# Mutating a minibinder against a tetratricopeptide-like helical domain

The target is a protein of the tetratricopeptide-like helical domain superfamily, from Mesangiospermae.

Target sequence: MIGVTSKQNQAIEEEEDGSDLMKQATEAVDDLYRIRDTYFPSDANDKINKLQSQSQIALNLLDSVPPEERKLATQRATYEYLRGKILDVFPEYSKKAEDHLSKAVKLNPSLADAWLCLGNCIWKKGDLPATRNCFTLALSKGPNKRILSQLSMLERRMAQGKKHYLLSKMPFSSLRFG

Starting binder sequence: MSDPTTLEMDWYKDEDGNVYLTLDGEEYLFMRKDGTIKLTAKNPDEEDLDIAHIFIYYYDTFGIR

Here is the predicted structure of the unmutated complex.
Amino acid sequence: MIGVTSKQNQAIEEEEDGSDLMKQATEAVDDLYRIRDTYFPSDANDKINKLQSQSQIALNLLDSVPPEERKLATQRATYEYLRGKILDVFPEYSKKAEDHLSKAVKLNPSLADAWLCLGNCIWKKGDLPATRNCFTLALSKGPNKRILSQLSMLERRMAQGKKHYLLSKMPFSSLRFG
Amino acid sequence: MSDPTTLEMDWYKDEDGNVYLTLDGEEYLFMRKDGTIKLTAKNPDEEDLDIAHIFIYYYDTFGIR
């Protein structure tokens, strides 16, 4: 009864071991972006240094995922997505981030978060129509208030480039503020 | 897409440098000159906080002033 257990029947157990490392990498990337969005030190170099050290922690975790746990297309897509997202945490455009994120959406076109991240990356190089296409694809996977807010900000940025919109003289919501 | 899948963000800056954000015409966010924020949305949830933080990032990074 005790000698031979079901653990020995299953190659599936090897795949499950890697899921903990992928989960830890995901959490590290979430922490990295929480820092990007919420940490405002008085010395700007402190923020840059914090982002650099936290991105390296996330990269090290991701690199620890064994290749055997990255065989499935969905696992490879998640790996490429996380790597691209880490590289994209800085305000400057990264071609390497775009390449990883592009691979992620090719491997798993249903991964809405990868489309969103790819759009954010492309925005940094100024290709606003391609950014909108990425956000629209992310939104096609289901309603999402966060994606809608980013799309609204993008539309305002695109309207600034056109410099053509005439507003009604009445009412003016800006009058209430000022 | 229909009306439930659209969202209109609008924002204004006052004489003191404070920024007021509305979402579909409703109060949503107040951002002070020093970058500190106050959610003014009615019954805000975690997603609203995420949107506020992303707005601040985009306001600073992409120049959507």
């Amino acid at each position: 009864m005790i000698g031979v257990t079901s653990k020995q029947n299953q190659a599936i157990e090897e795949e499950e071991d890697g899921s903990d490392l992928m989960k830890q990498a995901t959490e590290a990337v979430d922490d990295l972006y929480r820092i990007r969005d919420t940490y405002f030190p008085s010395d700007a170099n402190d923020k840059i240094n914090k982002l650099q050290s936290q991105s390296q922690i996330a990269l090290n975790l991701l690199d620890s995922v064994p290749p055997e746990e990255r065989k499935l297309a969905t696992q490879r897509a998640t790996y490429e997505y996380l790597r691209g997202k880490i590289l994209d945490v800085f305000p400057e455009y990264s071609k390497k981030a775009e390449d990883h994120l592009s691979k992620a959406v090719k491997l798993n076109p249903s991964l809405a978060d990868a489309w969103l991240c790819l759009g954010n990356c492309i925005w940094k190089k100024g290709d606003l129509p391609a950014t909108r296409n990425c956000f629209t694809l992310a939104l096609s996977k289901g309603p999402n208030k966060r994606i809608l807010s980013q799309l609204s900000m993008l539309e305002r940025r695109m309207a600034q480039g056109k410099k053509h919109y005439l507003l009604s003289k009445m009412p003016f919501s800006s009058l209430r503020f000022g | 897409m229909s009306d439930p899948t659209t969202l209109e963000m609008d924002w204004y800056k006052d004489e003191d440098g404070n920024v007021y954000l509305t979402l579909d015409g409703e109060e949503y966010l107040f951002m002070r000159k020093d970058g500190t924020i106050k959610l003014t949305a009615k019954n805000p949830d975690e997603e609203d906080l995420d949107i506020a933080h992303i707005f601040i990032y985009y306001y600073d990074t992409f120049g959507i002033r």

Every structure here is a computed model of the binder with its target, and every binding outcome is a prediction rather than a measurement.

## Trial 1: I51→L

The mutation I51→L, in the binder's helix, gives a predicted loss. Isoleucine rests against target K145, R146 and S149, whereas with leucine the binder finds no reliable placement. The two side chains are equal in size, so branching probably matters here. The starting design remains the current lead.

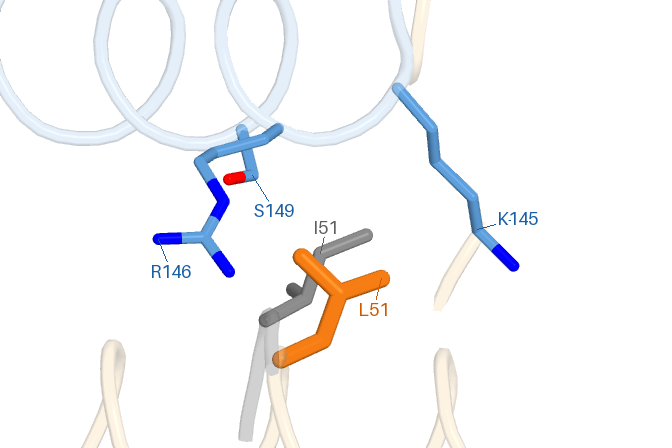
I51→L near target K145, R146 and S149, with the old side chain gray, the new one orange and target residues blue. Only one of the repeated predictions is pictured each time, with dashes for its possible hydrogen bonds; the text follows the consensus of the predictions, so the two can differ.

## Trial 2: I54→T

A large predicted gain follows I54→T, also in the helix. Isoleucine lies against target R146 and Q150, while threonine only grazes R36, D37, Q150 and M153. The binder shifts, and its R65 gains a backbone hydrogen bond to target R156, although its M9 and T61 lose packing against M153 and P91, respectively.

A smaller side chain bearing a hydroxyl may suit these largely polar surroundings and let the helix settle differently. This design becomes the current lead.

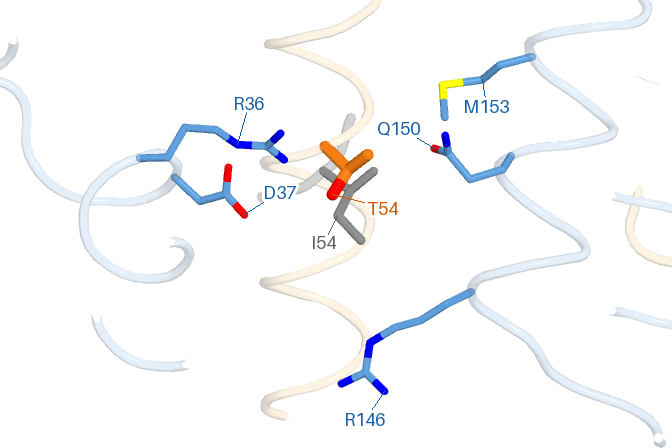
I54→T among target R36, D37, R146, Q150 and M153.

## Trial 3: Y58→M

Replacing the helix residue Y58 with methionine brings a predicted loss. Tyrosine packs against target W123 and Q150 and hydrogen-bonds to N120 and Q150. Methionine keeps the packing and reaches M153, but forms neither bond.

The binder moves and recovers the M9 and T61 contacts, yet these apparently cannot make up for the missing ring and hydroxyl. Y58 stays.

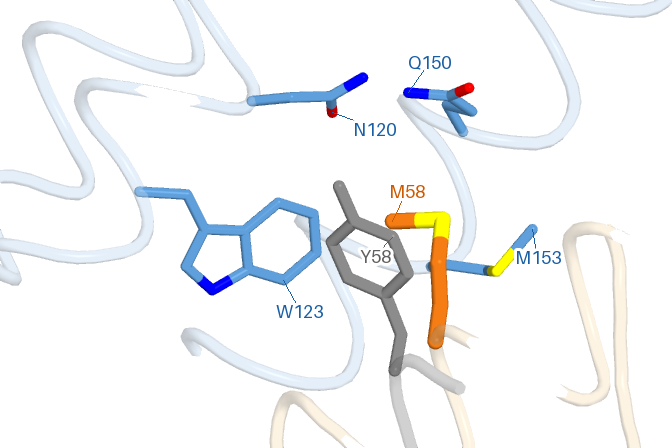
Y58→M beside target N120, W123, Q150 and M153.

## Trial 4: K13→T

In the binder's first strand, K13→T yields a predicted gain. Neither residue touches the target consistently, and binder I64 loses its packing against target R157, so the contacts do not explain the result. Threonine generally favors β-strands and may support the binder's own fold. The mutation joins T54 in the current lead.

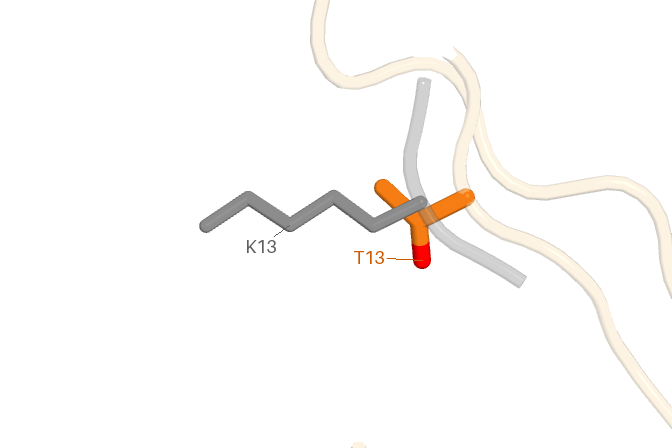
K13→T, with no target residue close enough to draw.

## Trial 5: E47→D

Shortening the helix residue E47 to aspartate leaves predicted binding about the same. Glutamate lies against target K145 and R146; aspartate gives up K145 but adds a salt bridge to R146. Binder I51 and F62 also pick up packing against target S149 and P91, respectively. Either acid seems to suit this basic patch, and E47 is retained.

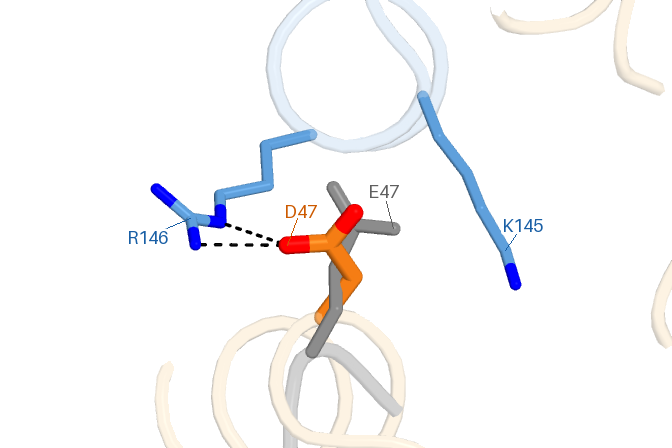
E47→D next to target K145 and R146.

## Trial 6: Y57→D

Y57→D, further along the helix, causes a large predicted loss. Tyrosine leans on target R36, but the aspartate variant has no dependable binding pose. Removing the broad ring probably takes away a useful packing surface, and a negative charge near target D37 may add to the cost. The current lead is unchanged.

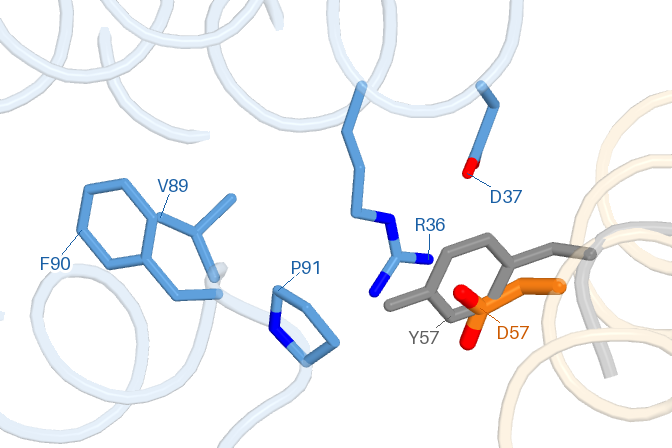
Y57→D near target R36, D37, V89, F90 and P91.

## Trial 7: R65→A

At the binder's C-terminus, R65→A results in a large predicted loss. Arginine makes a backbone hydrogen bond to target R156; alanine keeps it and adds one to Q160. The binder shifts, and its M9, T54 and T61 gain packing against target M153, Q150 and P91, respectively.

These contacts do not account for the outcome, a reminder that more contacts need not mean a better design. R65 is kept.

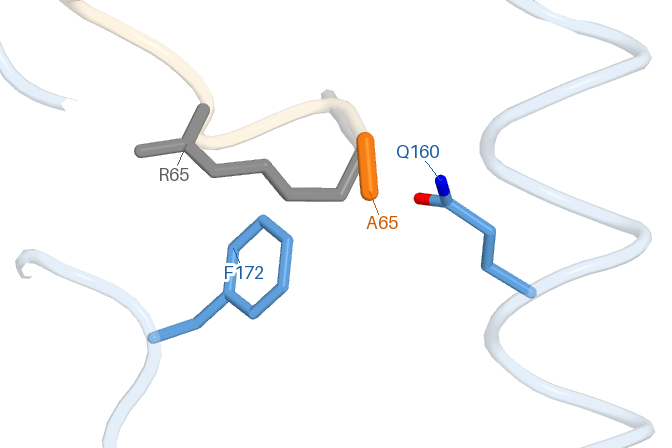
R65→A near target Q160 and F172.

## Trial 8: D48→N

The helix mutation D48→N produces a large predicted gain. Aspartate's salt bridge to target K145 becomes a hydrogen bond from asparagine, and the binder repositions. Binder D24 now forms a salt bridge to K145, T5 packs against the same lysine, and M9 returns to target M153.

A neutral amide may leave K145 free to pair with another acid in a better overall arrangement. The current lead now carries T13, N48 and T54.

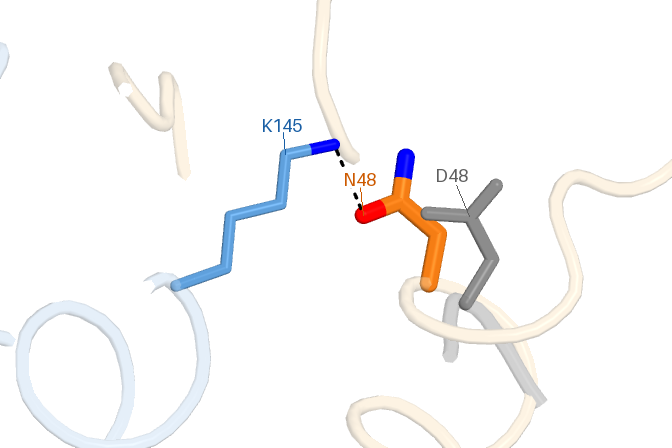
D48→N beside target K145.

## Trial 9: G63→Q

Predicted binding changes little with G63→Q, in the loop after the helix. Glycine just brushes target Q160, whereas glutamine reaches Y165 and K169. Binder F62 gains packing against target W123, while T5 loses its contact with K145. These changes may offset one another, and G63 stays.

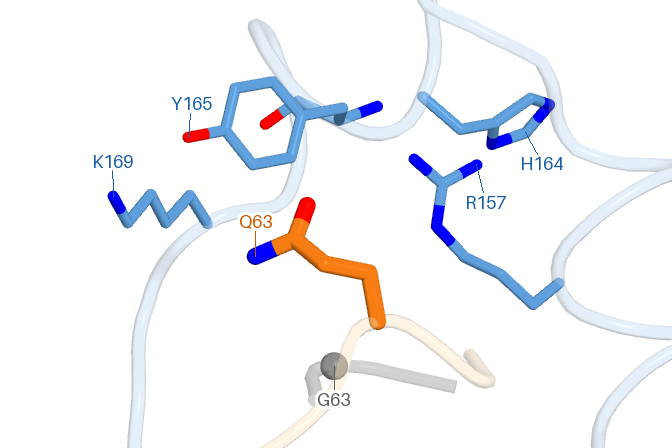
G63→Q near target R157, H164, Y165 and K169, with the old binder laid onto the new pose.

## Trial 10: Y57→R

With Y57→R, the design suffers a large predicted loss. Arginine still packs against target R36, and binder F62 gains contact with W123. However, binder M9 leaves target S152, and T54 loses the hydrogen bond it makes to target D37 in the current lead.

A positive charge beside R36 may be unfavorable. Since aspartate also fares poorly, the simpler inference is that this position prefers a largely uncharged ring. Tyrosine is retained.

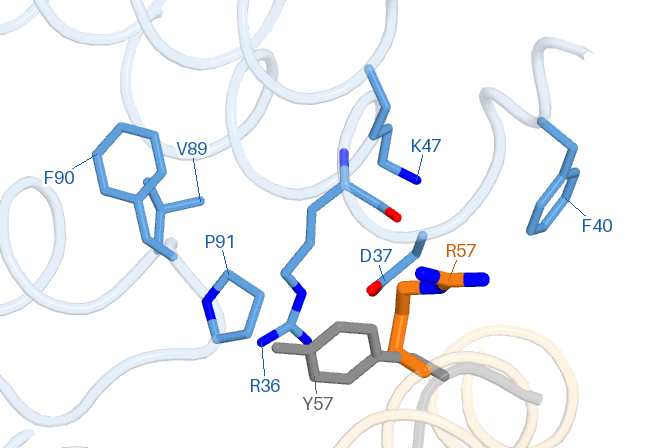
Y57→R among target R36, D37, F40, V89, F90 and P91.

## Trial 11: I64→K

In the C-terminal loop, I64→K leads to a predicted loss. Isoleucine nestles against target W123 and M153, while lysine makes no lasting contact. Binder Y58 also loses its hydrogen bond to target Q150, and R65 its backbone bond to R156.

A charged side chain is likely a poor match for this hydrophobic patch, which may help hold the binder's tail in place. I64 stays.

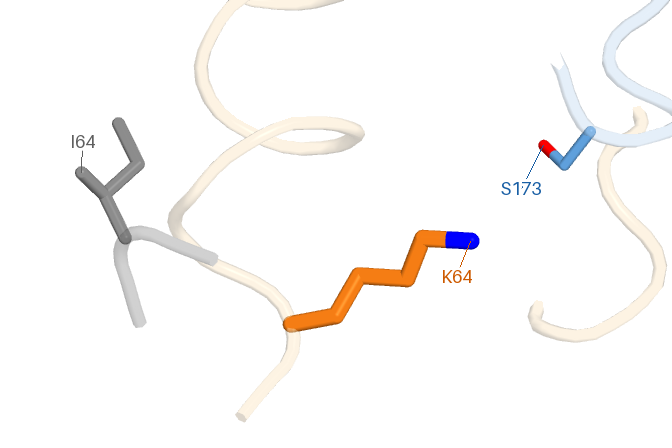
I64→K near target S173, with the old binder laid onto the new pose.

## Trial 12: E8→L

The N-terminal loop mutation E8→L gives neither a clear predicted gain nor a loss. Neither side chain engages the target steadily, though binder T5 slips from target K145. Leucine apparently finds no surface to bury itself against, and the mutation is set aside.

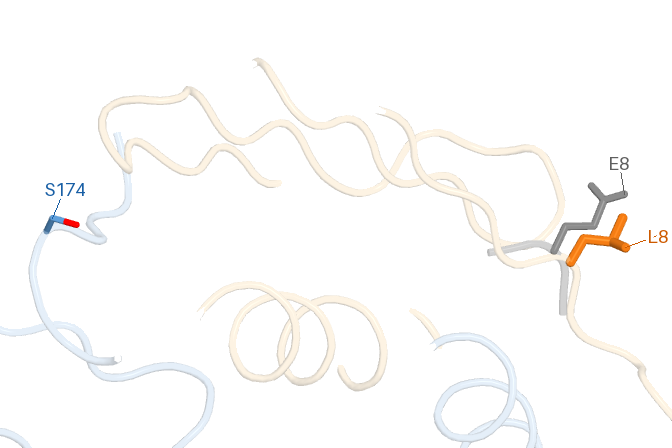
E8→L near target S174.

## Trial 13: Y57→H

Y57→H leaves the prediction essentially level. Histidine packs against target R36 as tyrosine does, and binder F62 gains contact with W123. Set beside the aspartate and arginine results, this suggests that a flat aromatic ring is what counts and that tyrosine's hydroxyl is dispensable. The current lead keeps Y57.

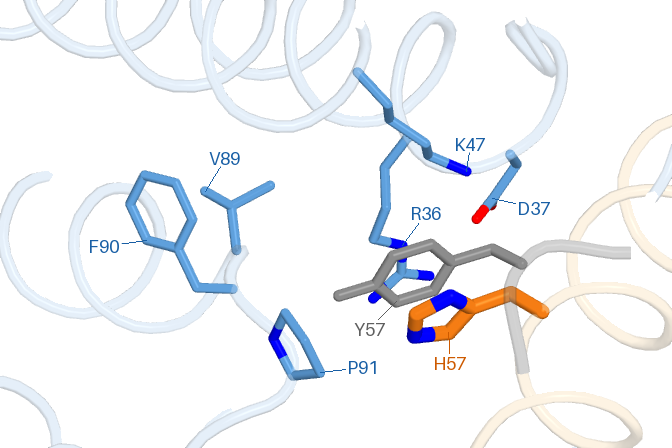
Y57→H near target R36, D37, V89, F90 and P91.

## Trial 14: D45→E

Just before the helix, D45→E has little predicted effect. Aspartate hardly reaches target K145, while the longer glutamate forms a salt bridge with it. That lysine already has binder D24 and N48 as partners, so another may add little. D45 is retained.

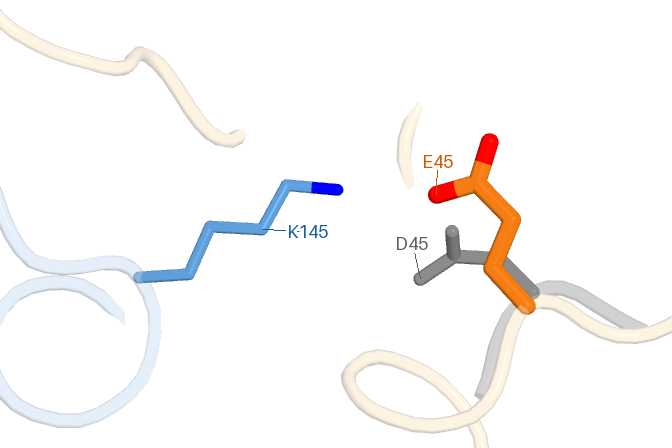
D45→E beside target K145.

## Trial 15: R65→E

Reversing the terminal charge with R65→E leaves predicted binding much as it was. Both residues make a backbone hydrogen bond to target R156, and glutamate trades arginine's packing against Q160 for a backbone bond to it.

A positive charge therefore seems unnecessary. Given the loss with alanine, a long polar side chain may matter, though the contacts do not show why. R65 stays.

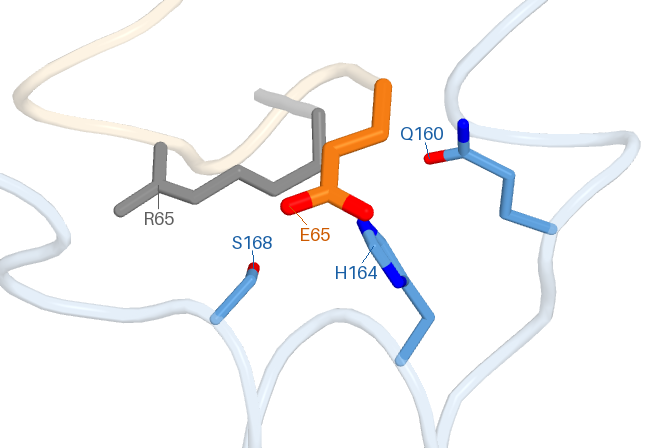
R65→E near target Q160, H164 and S168.

## Trial 16: D10→V

No appreciable predicted change comes from D10→V, in the first strand. Aspartate forms a salt bridge with target R156, while valine has no persistent target contact, and binder T5 loses its packing against K145. The bridge may contribute little, or valine's preference for strands may compensate. The current lead keeps D10.

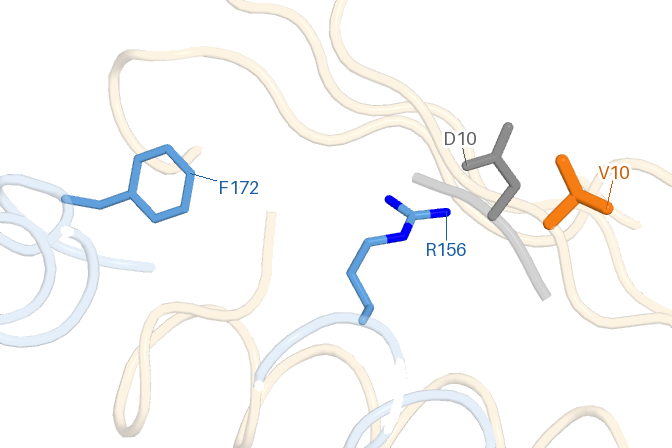
D10→V near target R156 and F172.

## Trial 17: T5→N

T5→N, in the N-terminal loop, is about neutral for predicted binding. Threonine touches target P143, N144 and K145, whereas asparagine keeps only P143. Elsewhere, binder T36 gains a hydrogen bond to target R176. The loop's contacts appear to be exchangeable, and the mutation is not carried forward.

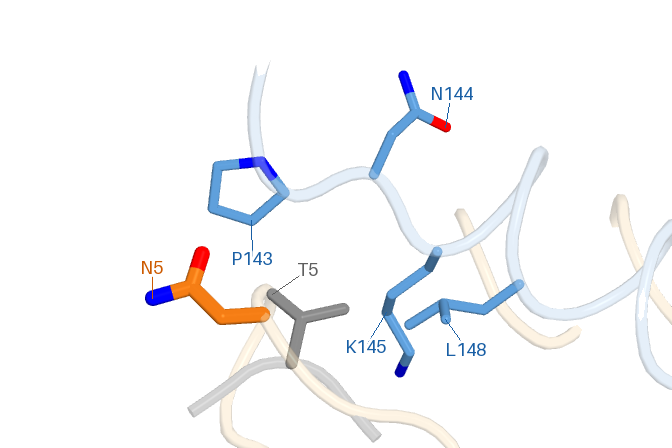
T5→N beside target P143, N144, K145 and L148.

## The resulting design

The best design overall is the one from trial 8, combining K13→T, D48→N and I54→T. It shows a large predicted gain over the start, and its interface is modeled with confidence.

Final binder sequence: MSDPTTLEMDWYTDEDGNVYLTLDGEEYLFMRKDGTIKLTAKNPDEENLDIAHTFIYYYDTFGIR

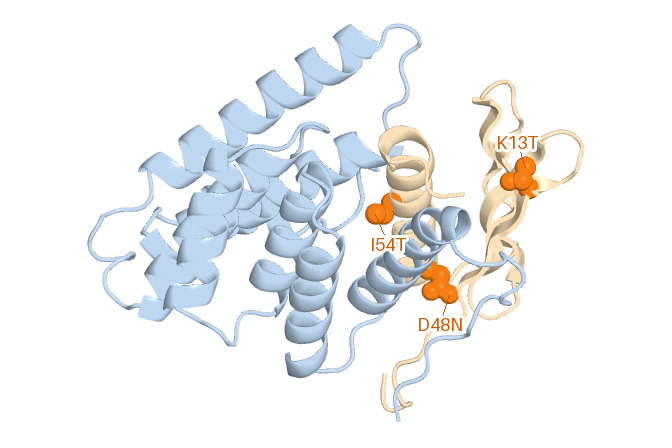
The whole final complex, with the target pale blue, the binder pale orange and the side chains that differ from the start as orange spheres.

## What this target wants from a binder

The predictions favor an interface carried by the binder's helix and tail. Position 51 prefers isoleucine against target K145 and S149, and position 54 a small polar threonine near target D37. Position 57 calls for an aromatic ring against target R36, while tyrosine at 58 both packs against W123 and hydrogen-bonds to N120 and Q150.

Hydrophobic binder I64 covers target W123 and M153. Binder M9, W11 and F55 also meet M153, though their importance is untested. At target K145, the models favor neutral N48, with binder D24 supplying the salt bridge. Threonine is preferred to lysine at binder position 13, away from the interface, and either arginine or glutamate serves at 65.

The substitutions to avoid, by these predictions, are leucine at 51, aspartate or arginine at 57, methionine at 58, lysine at 64 and alanine at 65. Adding a salt bridge from position 45 or 47, or removing the one from 10, makes little predicted difference.